The binder covers a pocket lined with serine and tyrosine on a gamma-glutamylcyclotransferase from a Pseudobdellovibrionaceae bacterium, along with a neighbouring hydrophobic patch and a charged loop. It is an antibody Fv that reaches into the pocket with CDR-H3. All structures and effects on binding came from computational prediction, and none were measured.

Target: MKNYIIGYGSLINTESQNITGQTLSSQPVFLQGYSRSWSVIYDDLQFCALGVYQNKSSQINVVLFEVENMQVFDQREHGYTRVELDRNLLTVWNQNEKIPATGKIWIYLPYEEKFGKPSEKHFIWQSYIDVILMGCLSVDDKFAQEFMKTTTGYRPEFLKEDRRDSAYLKALKTYNPETVDQILAGARQD

Starting Fv: VH: EVQLLESGGGVVQPGGSLRLSCAASGFSLSTLANNWVRQAPGRGLEWVSAISLSGDKLYYADSVKGRFTISRDNSKNTLYLQMNSLRAEDTAVYYCAKNSPVFFSSRAVSYIAYWGQGTLVTVSS VL: DIVMTQSPLSLPVTPGEPASISCRSSQSVLDSEGDILLDWYLQKPGQSPQLLIYLADIRDSGVPDRFSGSGSGTDFTLKISRVEAEDVGVYYCMQRVQTPYTFGQGTRLEIK

Predicted starting complex, target first:
Amino acid sequence: MKNYIIGYGSLINTESQNITGQTLSSQPVFLQGYSRSWSVIYDDLQFCALGVYQNKSSQINVVLFEVENMQVFDQREHGYTRVELDRNLLTVWNQNEKIPATGKIWIYLPYEEKFGKPSEKHFIWQSYIDVILMGCLSVDDKFAQEFMKTTTGYRPEFLKEDRRDSAYLKALKTYNPETVDQILAGARQD
Amino acid sequence: EVQLLESGGGVVQPGGSLRLSCAASGFSLSTLANNWVRQAPGRGLEWVSAISLSGDKLYYADSVKGRFTISRDNSKNTLYLQMNSLRAEDTAVYYCAKNSPVFFSSRAVSYIAYWGQGTLVTVSS
Amino acid sequence: DIVMTQSPLSLPVTPGEPASISCRSSQSVLDSEGDILLDWYLQKPGQSPQLLIYLADIRDSGVPDRFSGSGSGTDFTLKISRVEAEDVGVYYCMQRVQTPYTFGQGTRLEIK
């Protein structure tokens, strides 16, 4: 039986997926019934991450990727609730592709006690959003723009610069900070 | 280029004091936690002290607690270790080390990613 | 304090052969979020330590895939599938789940 995971943040990037575990395929899709925002906080690194929550009137763009081993992803994504999704919530990004007819589709949801906002105490890390947007750009430019359009709570005043010292970015084989900066400069604050 | 450069080592008598500096270039020390790690001649590595990202939490090994003080000056991008009441067993190469983050899905972890070249402190009469 | 115990302390290896280094912690190195805060370092002769593996089994960027980490609970292993001459040095495991952070005694890998 095949297992698929929804990547809505750093897991959009296949290089980030492969840090966590081996993946077999990845395709861009729309996910109906969820909203995405800068809304999850972690004190250890003063970090504000992306979260998703149910919202019947919303649609976000994500990736759907097949994994060999769910246990590896469950271990890496411990502390999140793993939820099975109805495949009817998914539609293709690329007209030539199809949503898998069989297998299970999973999403990792953050715990509600982690919810917060970008602030002086919880930054949007530059290297984190770089990995996400490079993942989006690997699909196409429109996918990156749709990510920004459908993700609320971006606060550029709480962006923490770490590009020069980020070991996380050094793991990327493809990295274009100038293109990321152009996309971010076009973003609107909620 | 990214560098950590320690200085301030030297020869000092027991009971004396030294202040080590670690100048960072090419990146900011305040992005994540910073550490001091030492290595006595012919011996293994020993963690000495750390300062948190915000600078409000300071940590020390029991062997140095009360004698050593870690601090960071963000405007000078420099980490310090003030060493007082030095003992012969404090003789070591002292390394400055900086954490870097990695971001999984919606969480982050850090690890010591960058090390300086070290500075030798010798405590002898 | 968490005591980290490595074995062997000295490891002579013929080039091209595998090597295995054990690290045992006196208590769990799992943090409250469930991460295994166990890292591996290599110190080559005359150099500063360098990171090889973090979180027990993730290779740092640029580390050859002949290096692998594994383990759970209190028992961890670093493996080199085929030792090369540049792998000579002292290998340390380290826990950072609680202060004081502690290293193993080190394993000196040498070419026979």
């Amino acid at each position: 039986m095949k297992n698929y995971i929804i990547g809505y943040g750093s897991l959009i990037n296949t290089e980030s997926q492969n840090i966590t575990g081996q993946t077999l395929s990845s395709q861009p899709v729309f996910l109906q019934g969820y909203s995405r925002s800068w809304s999850v906080i972690y004190d250890d690194l003063q970090f504000c991450a992306l979260g998703v929550y149910q919202n019947k009137s919303s649609q976000i763009n994500v990736v759907l990727f097949e994994v060999e081993n769910m246990q590896v992803f469950d271990q890496r994504e411990h502390g999140y609730t793993r939820v099975e999704l109805d495949r009817n919530l998914l539609t293709v990004w690329n007209q030539n592709e199809k949503i898998p007819a069989t297998g299970k589709i999973w999403i990792y949801l953050p715990y509600e006690e982690k919810f917060g906002k970008p602030s002086e105490k919880h930054f949007i890390w530059q290297s984190y959003i770089d990995v996400i947007l490079m993942g989006c750009l690997s699909v196409d430019d429109k996918f990156a723009q749709e990510f920004m359009k459908t993700t609320t709570g971006y606060r550029p005043e709480f962006l923490k610069e770490d590009r020069r010292d980020s070991a996380y970015l050094k793991a990327l084989k493809t990295y274009n900070p100038e293109t990321v900066d152009q996309i971010l400069a076009g973003a609107r604050q909620d | 280029e990214v560098q950590l450069l320690e200085s301030g080592g030297g020869v000092v008598q027991p009971g004396g004091s030294l202040r080590l500096s670690c100048a960072a270039s090419g990146f900011s020390l305040s992005t994540l936690a910073n550490n001091w790690v030492r290595q006595a001649p012919g011996r293994g590595l020993e963690w000495v002290s750390a300062i948190s990202l915000s600078g409000d939490k300071l940590y020390y090994a029991d062997s140095v607690k009360g004698r050593f003080t870690i601090s960071r000056d963000n405007s000078k991008n420099t980490l310090y270790l003030q060493m007082n009441s030095l003992r012969a067993e404090d003789t070591a190469v002292y390394y400055c080390a900086k954490n870097s983050p990695v971001f999984f899905s919606s969480r982050a972890v850090s690890y010591i990613a960058y090390w300086g070249q070290g500075t030798l402190v010798t405590v002898s009469s | 304090d968490i005591v980290m115990t490595q074995s062997p302390l000295s490891l002579p290896v013929t080039p091209g052969e595998p090597a295995s280094i054990s690290c045992r912690s006196s208590q769990s190195v799992l943090d409250s979020e469930g991460d295994i805060l166990l890292d591996w370092y290599l110190q080559k002769p005359g150099q500063s330590p360098q990171l090889l593996i973090y979180l027990a089994d993730i290779r740092d960027s640029g580390v050859p895939d002949r290096f692998s980490g594994s383990g759970s609970g209190t028992d961890f292993t670093l493996k080199i599938s085929r030792v090369e001459a540049e792998d000579v040095g002292v290998y340390y495991c380290m826990q950072r789940v609680q202060t004081p952070y502690t290293f193993g005694q080190g394993t000196r890998l040498e070419i026979k």

Numbering is sequential along each chain rather than following an antibody scheme. Each round was compared with the reference, the best design up to that point.

## Round 1: Pocket and rim

Heavy-chain S105D+R107K changed the tip of CDR-H3. Ser105 had hydrogen-bonded to target Ser10, Glu77 and Tyr128, and Arg107 had rested against target Tyr42 and Tyr80. The predicted bond with the target was stronger, and this variant became the reference.

Asp105 hydrogen-bonded to target Ser10 and Tyr128, while Lys107 moved to target Gln75 and Arg76. Hydroxyl and backbone donors may have suited the carboxylate despite nearby target Glu77, though neither mutation was tried alone.

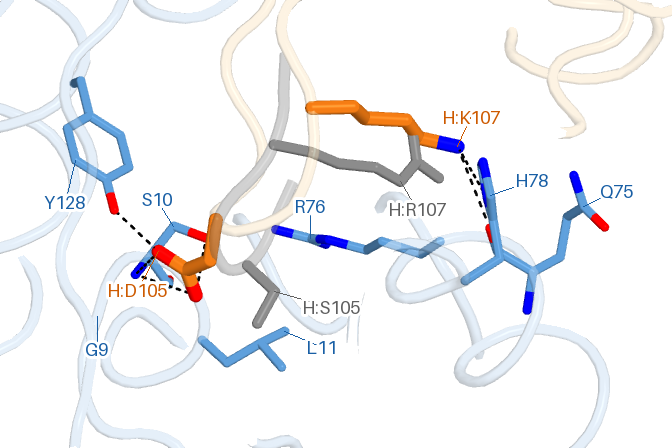
Heavy-chain S105D+R107K near target Ser10, Arg76 and Tyr128, with old side chains gray, new ones orange and target residues blue. The close-ups each come from a single predicted structure, whose polar contacts are dashed; the text follows the consensus of the predictions, so the two can differ.

## Round 2: Aromatics at the tip

Heavy-chain F104Y+D105F altered Phe104, which lay against target Arg76, and the pocket aspartate. The modelled complex appeared far less stable than the reference.

Tyr104 kept its contact. Phe105 pressed against target Tyr8, Leu11, Glu77 and Tyr108, but its ring could not replace the aspartate's hydrogen bonds, a likely cost.

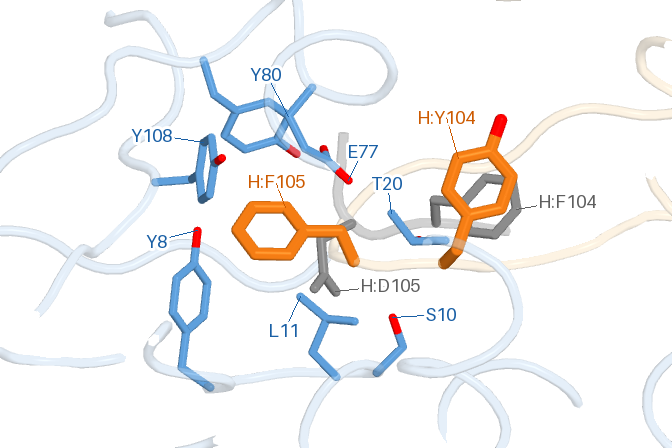
Heavy-chain F104Y+D105F near target Tyr8, Leu11 and Glu77.

## Round 3: CDR-H2 and the base of CDR-H3

In heavy-chain S54R+Y114H, Ser54 had only grazed target Gln46, whereas Tyr114 had hydrogen-bonded to target Asp165 and Lys170. The pair was predicted to make a much poorer binder.

No reliable pose emerged. The shorter histidine may have fallen short of the charged loop, but the arginine could also have been responsible.

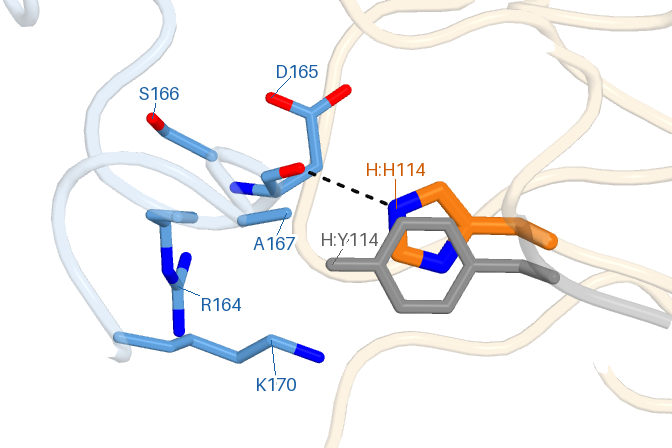
Heavy-chain Y114H near target Asp165 and Lys170.

## Round 4: Hydrophobic patch and pocket

Heavy-chain F103M+D105Y replaced the pocket aspartate and Phe103, which sat among target Leu45, Phe47, Trp125 and Tyr128. Predicted binding was far weaker than in the reference.

The Fv could not be placed with confidence. Losing a ring from the aromatic cluster and crowding the pocket were both plausible causes.

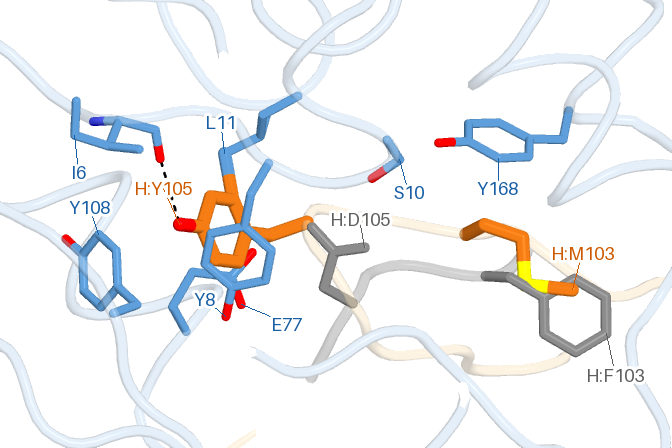
Heavy-chain F103M+D105Y near target Tyr8, Ser10 and Tyr168.

## Round 5: A proline and a light-chain charge

Heavy-chain P101V came with light-chain E33K. Pro101 had skimmed target Leu45 and the charged loop, and the Glu33 backbone had bonded to target His78. The modelled complex appeared about as stable as the reference, which was retained.

Val101 reached target Trp125, and Lys33 formed a salt bridge with target Asp44. Small losses elsewhere, including heavy-chain Thr31 leaving target Trp125, may have offset these gains.

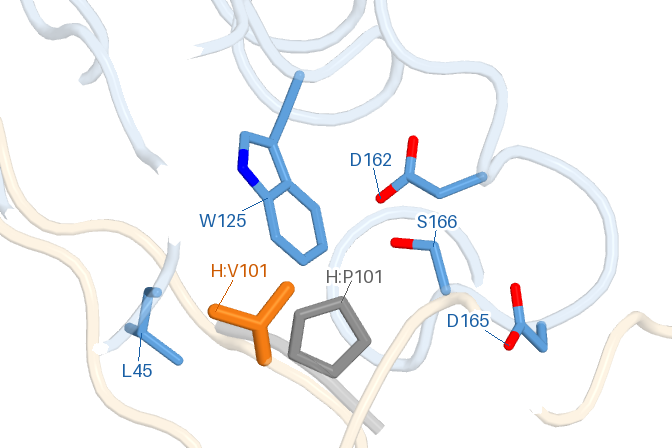
Heavy-chain P101V near target Leu45 and Trp125.

## Round 6: CDR-H3 with CDR-L1

Heavy-chain F103V+D105Y again changed the residues in the aromatic cluster and pocket. It came with light-chain G34Y, at a glycine whose backbone bonded to target Gln75. The result was predicted to be a much poorer binder.

No dependable pose was found. The tyrosine at heavy-chain 105, shared with round 4, was a suspect, though all three changes could have contributed.

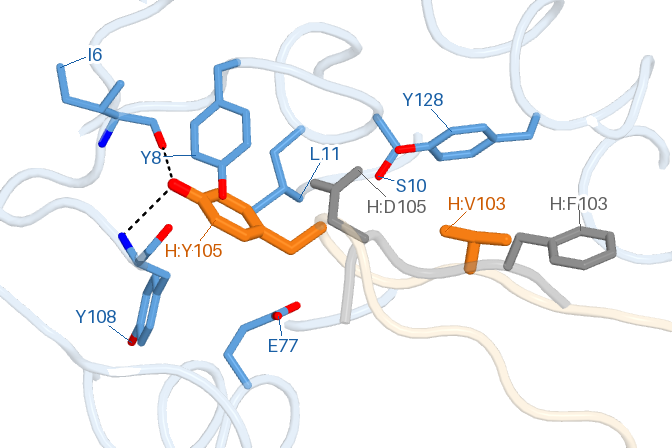
Heavy-chain F103V+D105Y near target Ser10, Glu77 and Tyr128.

## Round 7: Two serines

Heavy-chain S110A and light-chain S61A each removed a hydroxyl. Ser110 had touched target Leu45, and Ser61 had hydrogen-bonded to the backbone of target Lys170. Predicted binding was about as strong as before, and the reference stayed.

Ala110 hardly reached target Leu45, while Ala61 still leaned on target Ala171. Neither hydroxyl seemed essential.

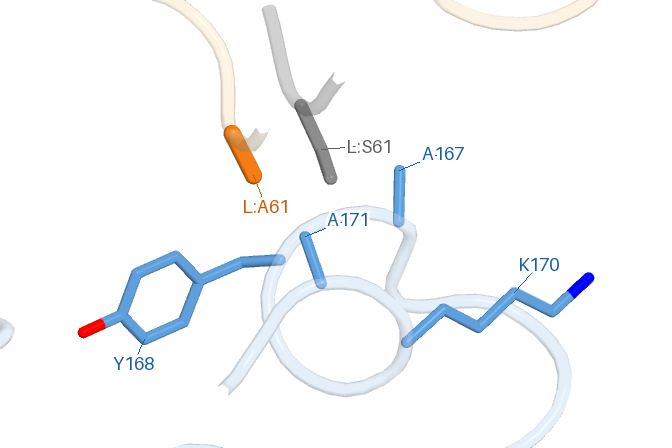
Light-chain S61A near target Lys170 and Ala171.

## Round 8: Beside the charged loop

In heavy-chain G26A+S100G+P101L, Gly26 and Pro101 had made only glancing contacts, while Ser100 had bonded to the backbone of target Asp165 and Ala167. The modelled complex appeared much less stable.

Ala26 stayed marginal and Leu101 met target Leu45 and Trp125, but Gly100 made no lasting contact. The missing hydrogen bonds probably mattered, and replacing both serine and proline may have loosened CDR-H3.

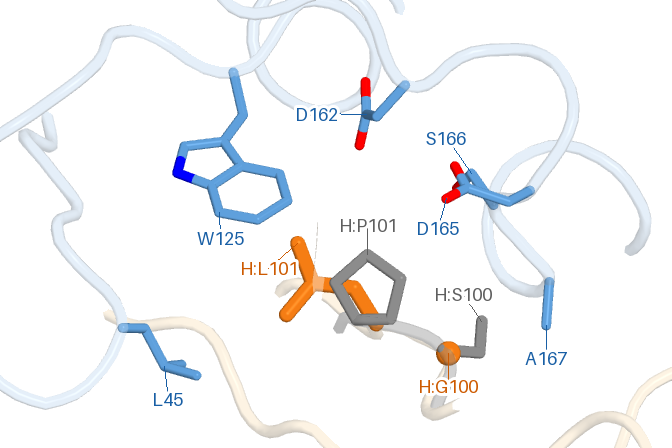
Heavy-chain S100G+P101L near target Trp125, Asp165 and Ala167.

## Round 9: Moving hydroxyls

Heavy-chain S30G+F103Y+S106A changed Ser30, which brushed target Lys160, Phe103 in the aromatic cluster, and Ser106, which hydrogen-bonded to target Arg76 and Glu77. The variant was predicted to be a poorer binder than the reference.

Tyr103 gained a hydrogen bond to target Ser127, but Gly30 lost contact and Ala106 gave up the serine's side-chain bonds. The salt bridge from heavy-chain Lys98 to target Asp165 also disappeared. These losses may have outweighed the gain.

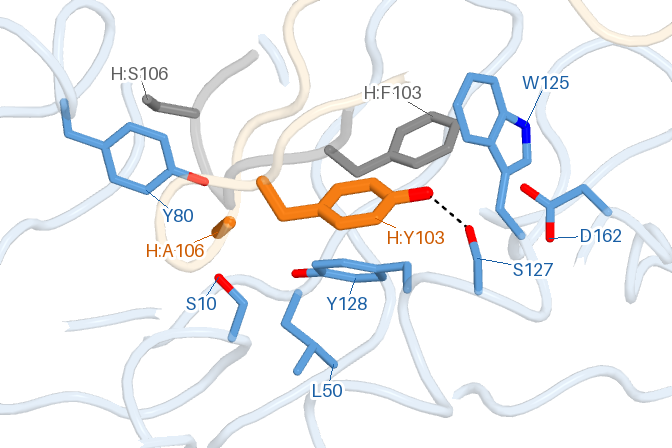
Heavy-chain F103Y+S106A near target Tyr80, Trp125 and Ser127.

## Round 10: Three polar positions

Heavy-chain S100D+D105L+S110A altered the serine bonded to the charged loop, the pocket aspartate and the serine beside target Leu45. The predicted bond with the target was far weaker.

Asp100 bonded only to target Ala167, and Leu105 lay against target Tyr8, Leu11 and Glu77, with no polar side chain to offer. Because S110A had been tolerated in round 7, the other two mutations were likelier causes.

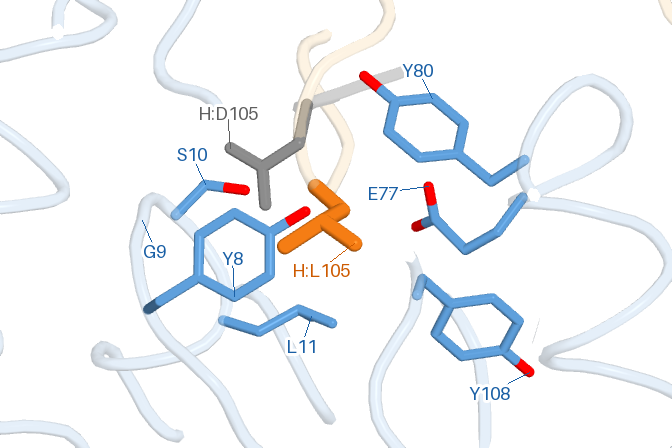
Heavy-chain D105L near target Tyr8, Leu11 and Glu77.

## Round 11: Proline out, proline in

Heavy-chain P101D replaced the proline skimming the charged loop, and light-chain S61P replaced the serine bonded to target Lys170. The modelled complex appeared far less stable than the reference.

Asp101 touched target Trp125 but sat close to target Asp162, and heavy-chain Lys98 lost its salt bridge. Charge repulsion was a likely reason. Pro61 still touched target Ala171, although it may have strained CDR-L2.

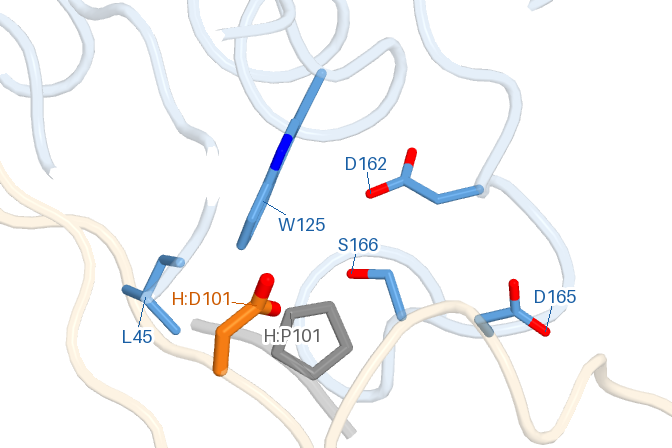
Heavy-chain P101D near target Trp125 and Asp162.

## Round 12: The interface edges

Heavy-chain G26I came with light-chain E33R. Gly26 had grazed target Arg164, and the Glu33 backbone had bonded to target His78. The pair was predicted to make a better binder and became the reference.

The Ile26 backbone bonded to target Arg164, and heavy-chain Phe27 settled against the same residue. Arg33 bridged to target Asp44 while keeping the backbone bond. Lysine had made that bridge in round 5 without a net gain, so charge alone probably did not explain the result.

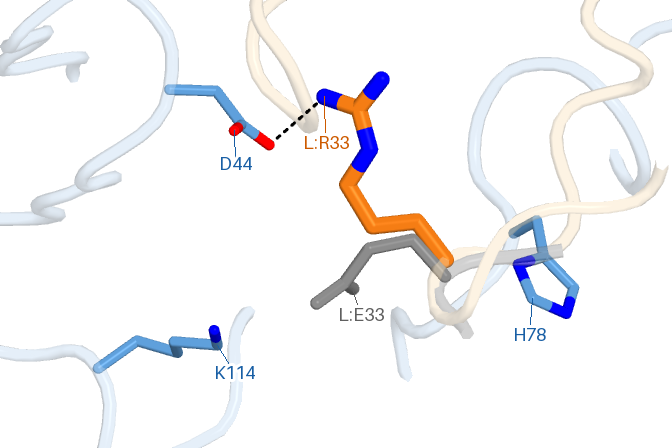
Light-chain E33R near target Asp44 and His78.

## Round 13: Around the hydrophobic patch

In heavy-chain L53M+P101V+S110D, Leu53 had touched target Trp125, Pro101 now lay against target Asp165 and Ser166, and Ser110 met target Leu45. Predicted binding was stronger, and this variant became the reference.

Met53 spanned target Leu45, Gln46 and Trp125, Val101 reached target Trp125, and Asp110 stayed on target Leu45. Fuller coverage of the patch may have helped, although P101V had brought no net gain in its earlier pairing.

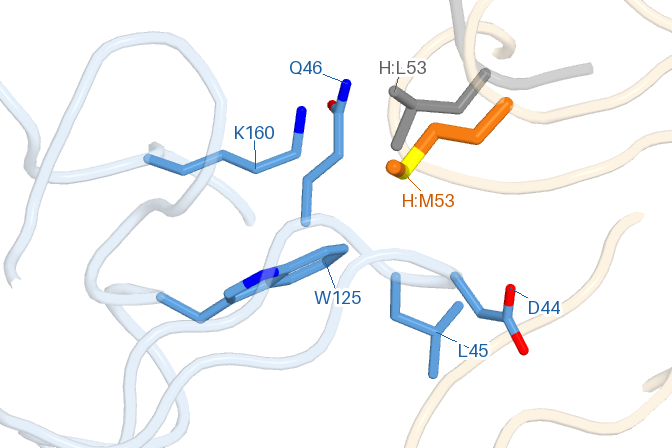
Heavy-chain L53M near target Leu45, Gln46 and Trp125.

## Round 14: Polar groups on the patch

Heavy-chain M53N+F103Y changed the new methionine and Phe103, now against target Phe47, Trp125, Tyr128 and Tyr168. The modelled complex appeared less stable than the reference.

Asn53 traded its packing for a hydrogen bond to the backbone of target Leu45, and Tyr103 again bonded to target Ser127. The new bonds probably did not repay the cost of burying polar groups.

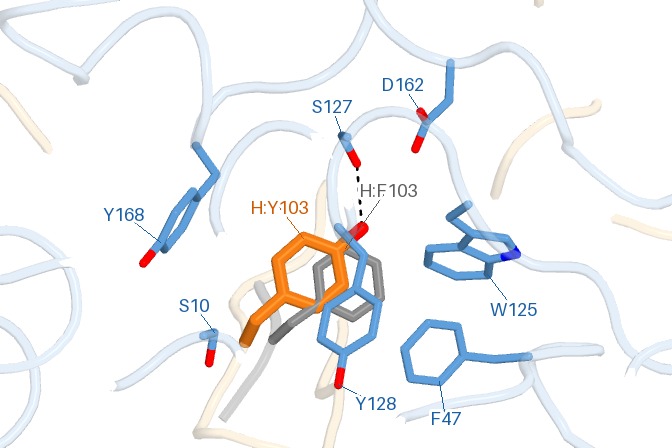
Heavy-chain F103Y near target Trp125, Ser127 and Tyr168.

## Round 15: Nonpolar replacements

In heavy-chain L32F+S100I+D110A, Leu32 had touched target Trp125, Ser100 had bonded to the charged loop, and Asp110 had met target Leu45. The variant was predicted to be a much poorer binder.

Phe32 extended to target Asp162 and Asp165, Ala110 lost contact, and Ile100 touched the loop without hydrogen bonding. Nonpolar bulk probably suited this acidic surface poorly.

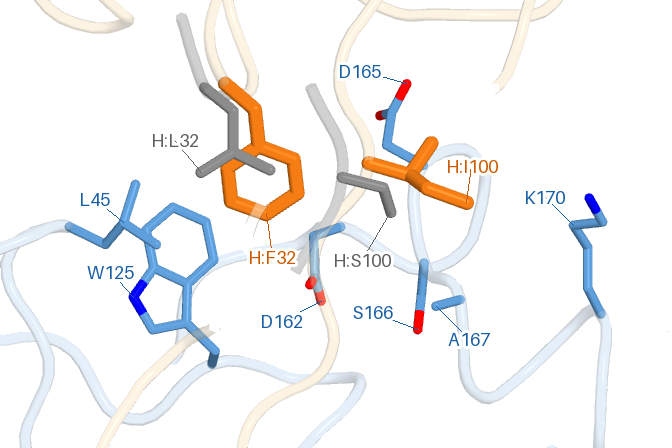
Heavy-chain L32F+S100I near target Trp125, Asp162 and Asp165.

## The resulting design

The best design came from round 13 and carried heavy-chain G26I+L53M+P101V+S105D+R107K+S110D with light-chain E33R. It was predicted to bind far better than the starting Fv, with a confidently modelled interface.

Final Fv: VH: EVQLLESGGGVVQPGGSLRLSCAASIFSLSTLANNWVRQAPGRGLEWVSAISMSGDKLYYADSVKGRFTISRDNSKNTLYLQMNSLRAEDTAVYYCAKNSVVFFDSKAVDYIAYWGQGTLVTVSS VL: DIVMTQSPLSLPVTPGEPASISCRSSQSVLDSRGDILLDWYLQKPGQSPQLLIYLADIRDSGVPDRFSGSGSGTDFTLKISRVEAEDVGVYYCMQRVQTPYTFGQGTRLEIK

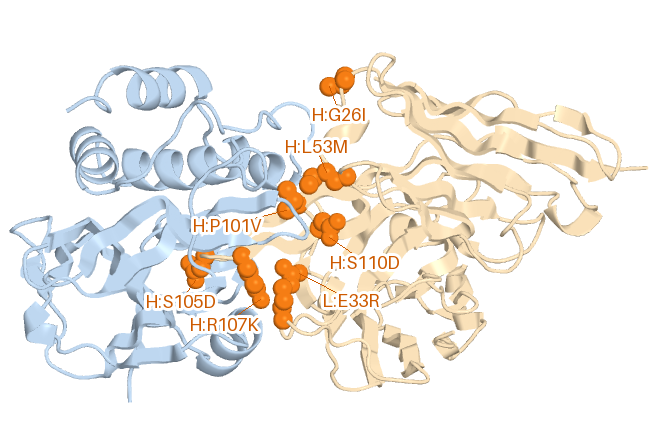
The final complex, with the target pale blue, the binder pale orange and side chains that differ from the start as orange spheres.

Because mutations came in groups, the preferences at single positions remained inferences. In the pocket around target Ser10 and Tyr128, the predictions favored small polar residues, heavy-chain Asp105 and Ser106, although the aspartate's side-chain hydrogen bonds did not persist in the final model. Over target Leu45, Phe47, Trp125 and Tyr168, they favored nonpolar heavy-chain Phe103, Met53 and Val101. Along the loop around target Asp165, they favored the hydroxyls of heavy-chain Ser100 and Tyr114 and the positive charge of heavy-chain Lys98.

The predictions argued against aromatic or bulky nonpolar residues at heavy-chain 105, replacing heavy-chain Phe103 or Ser100, and placing an acid at heavy-chain 101 beside target Asp162.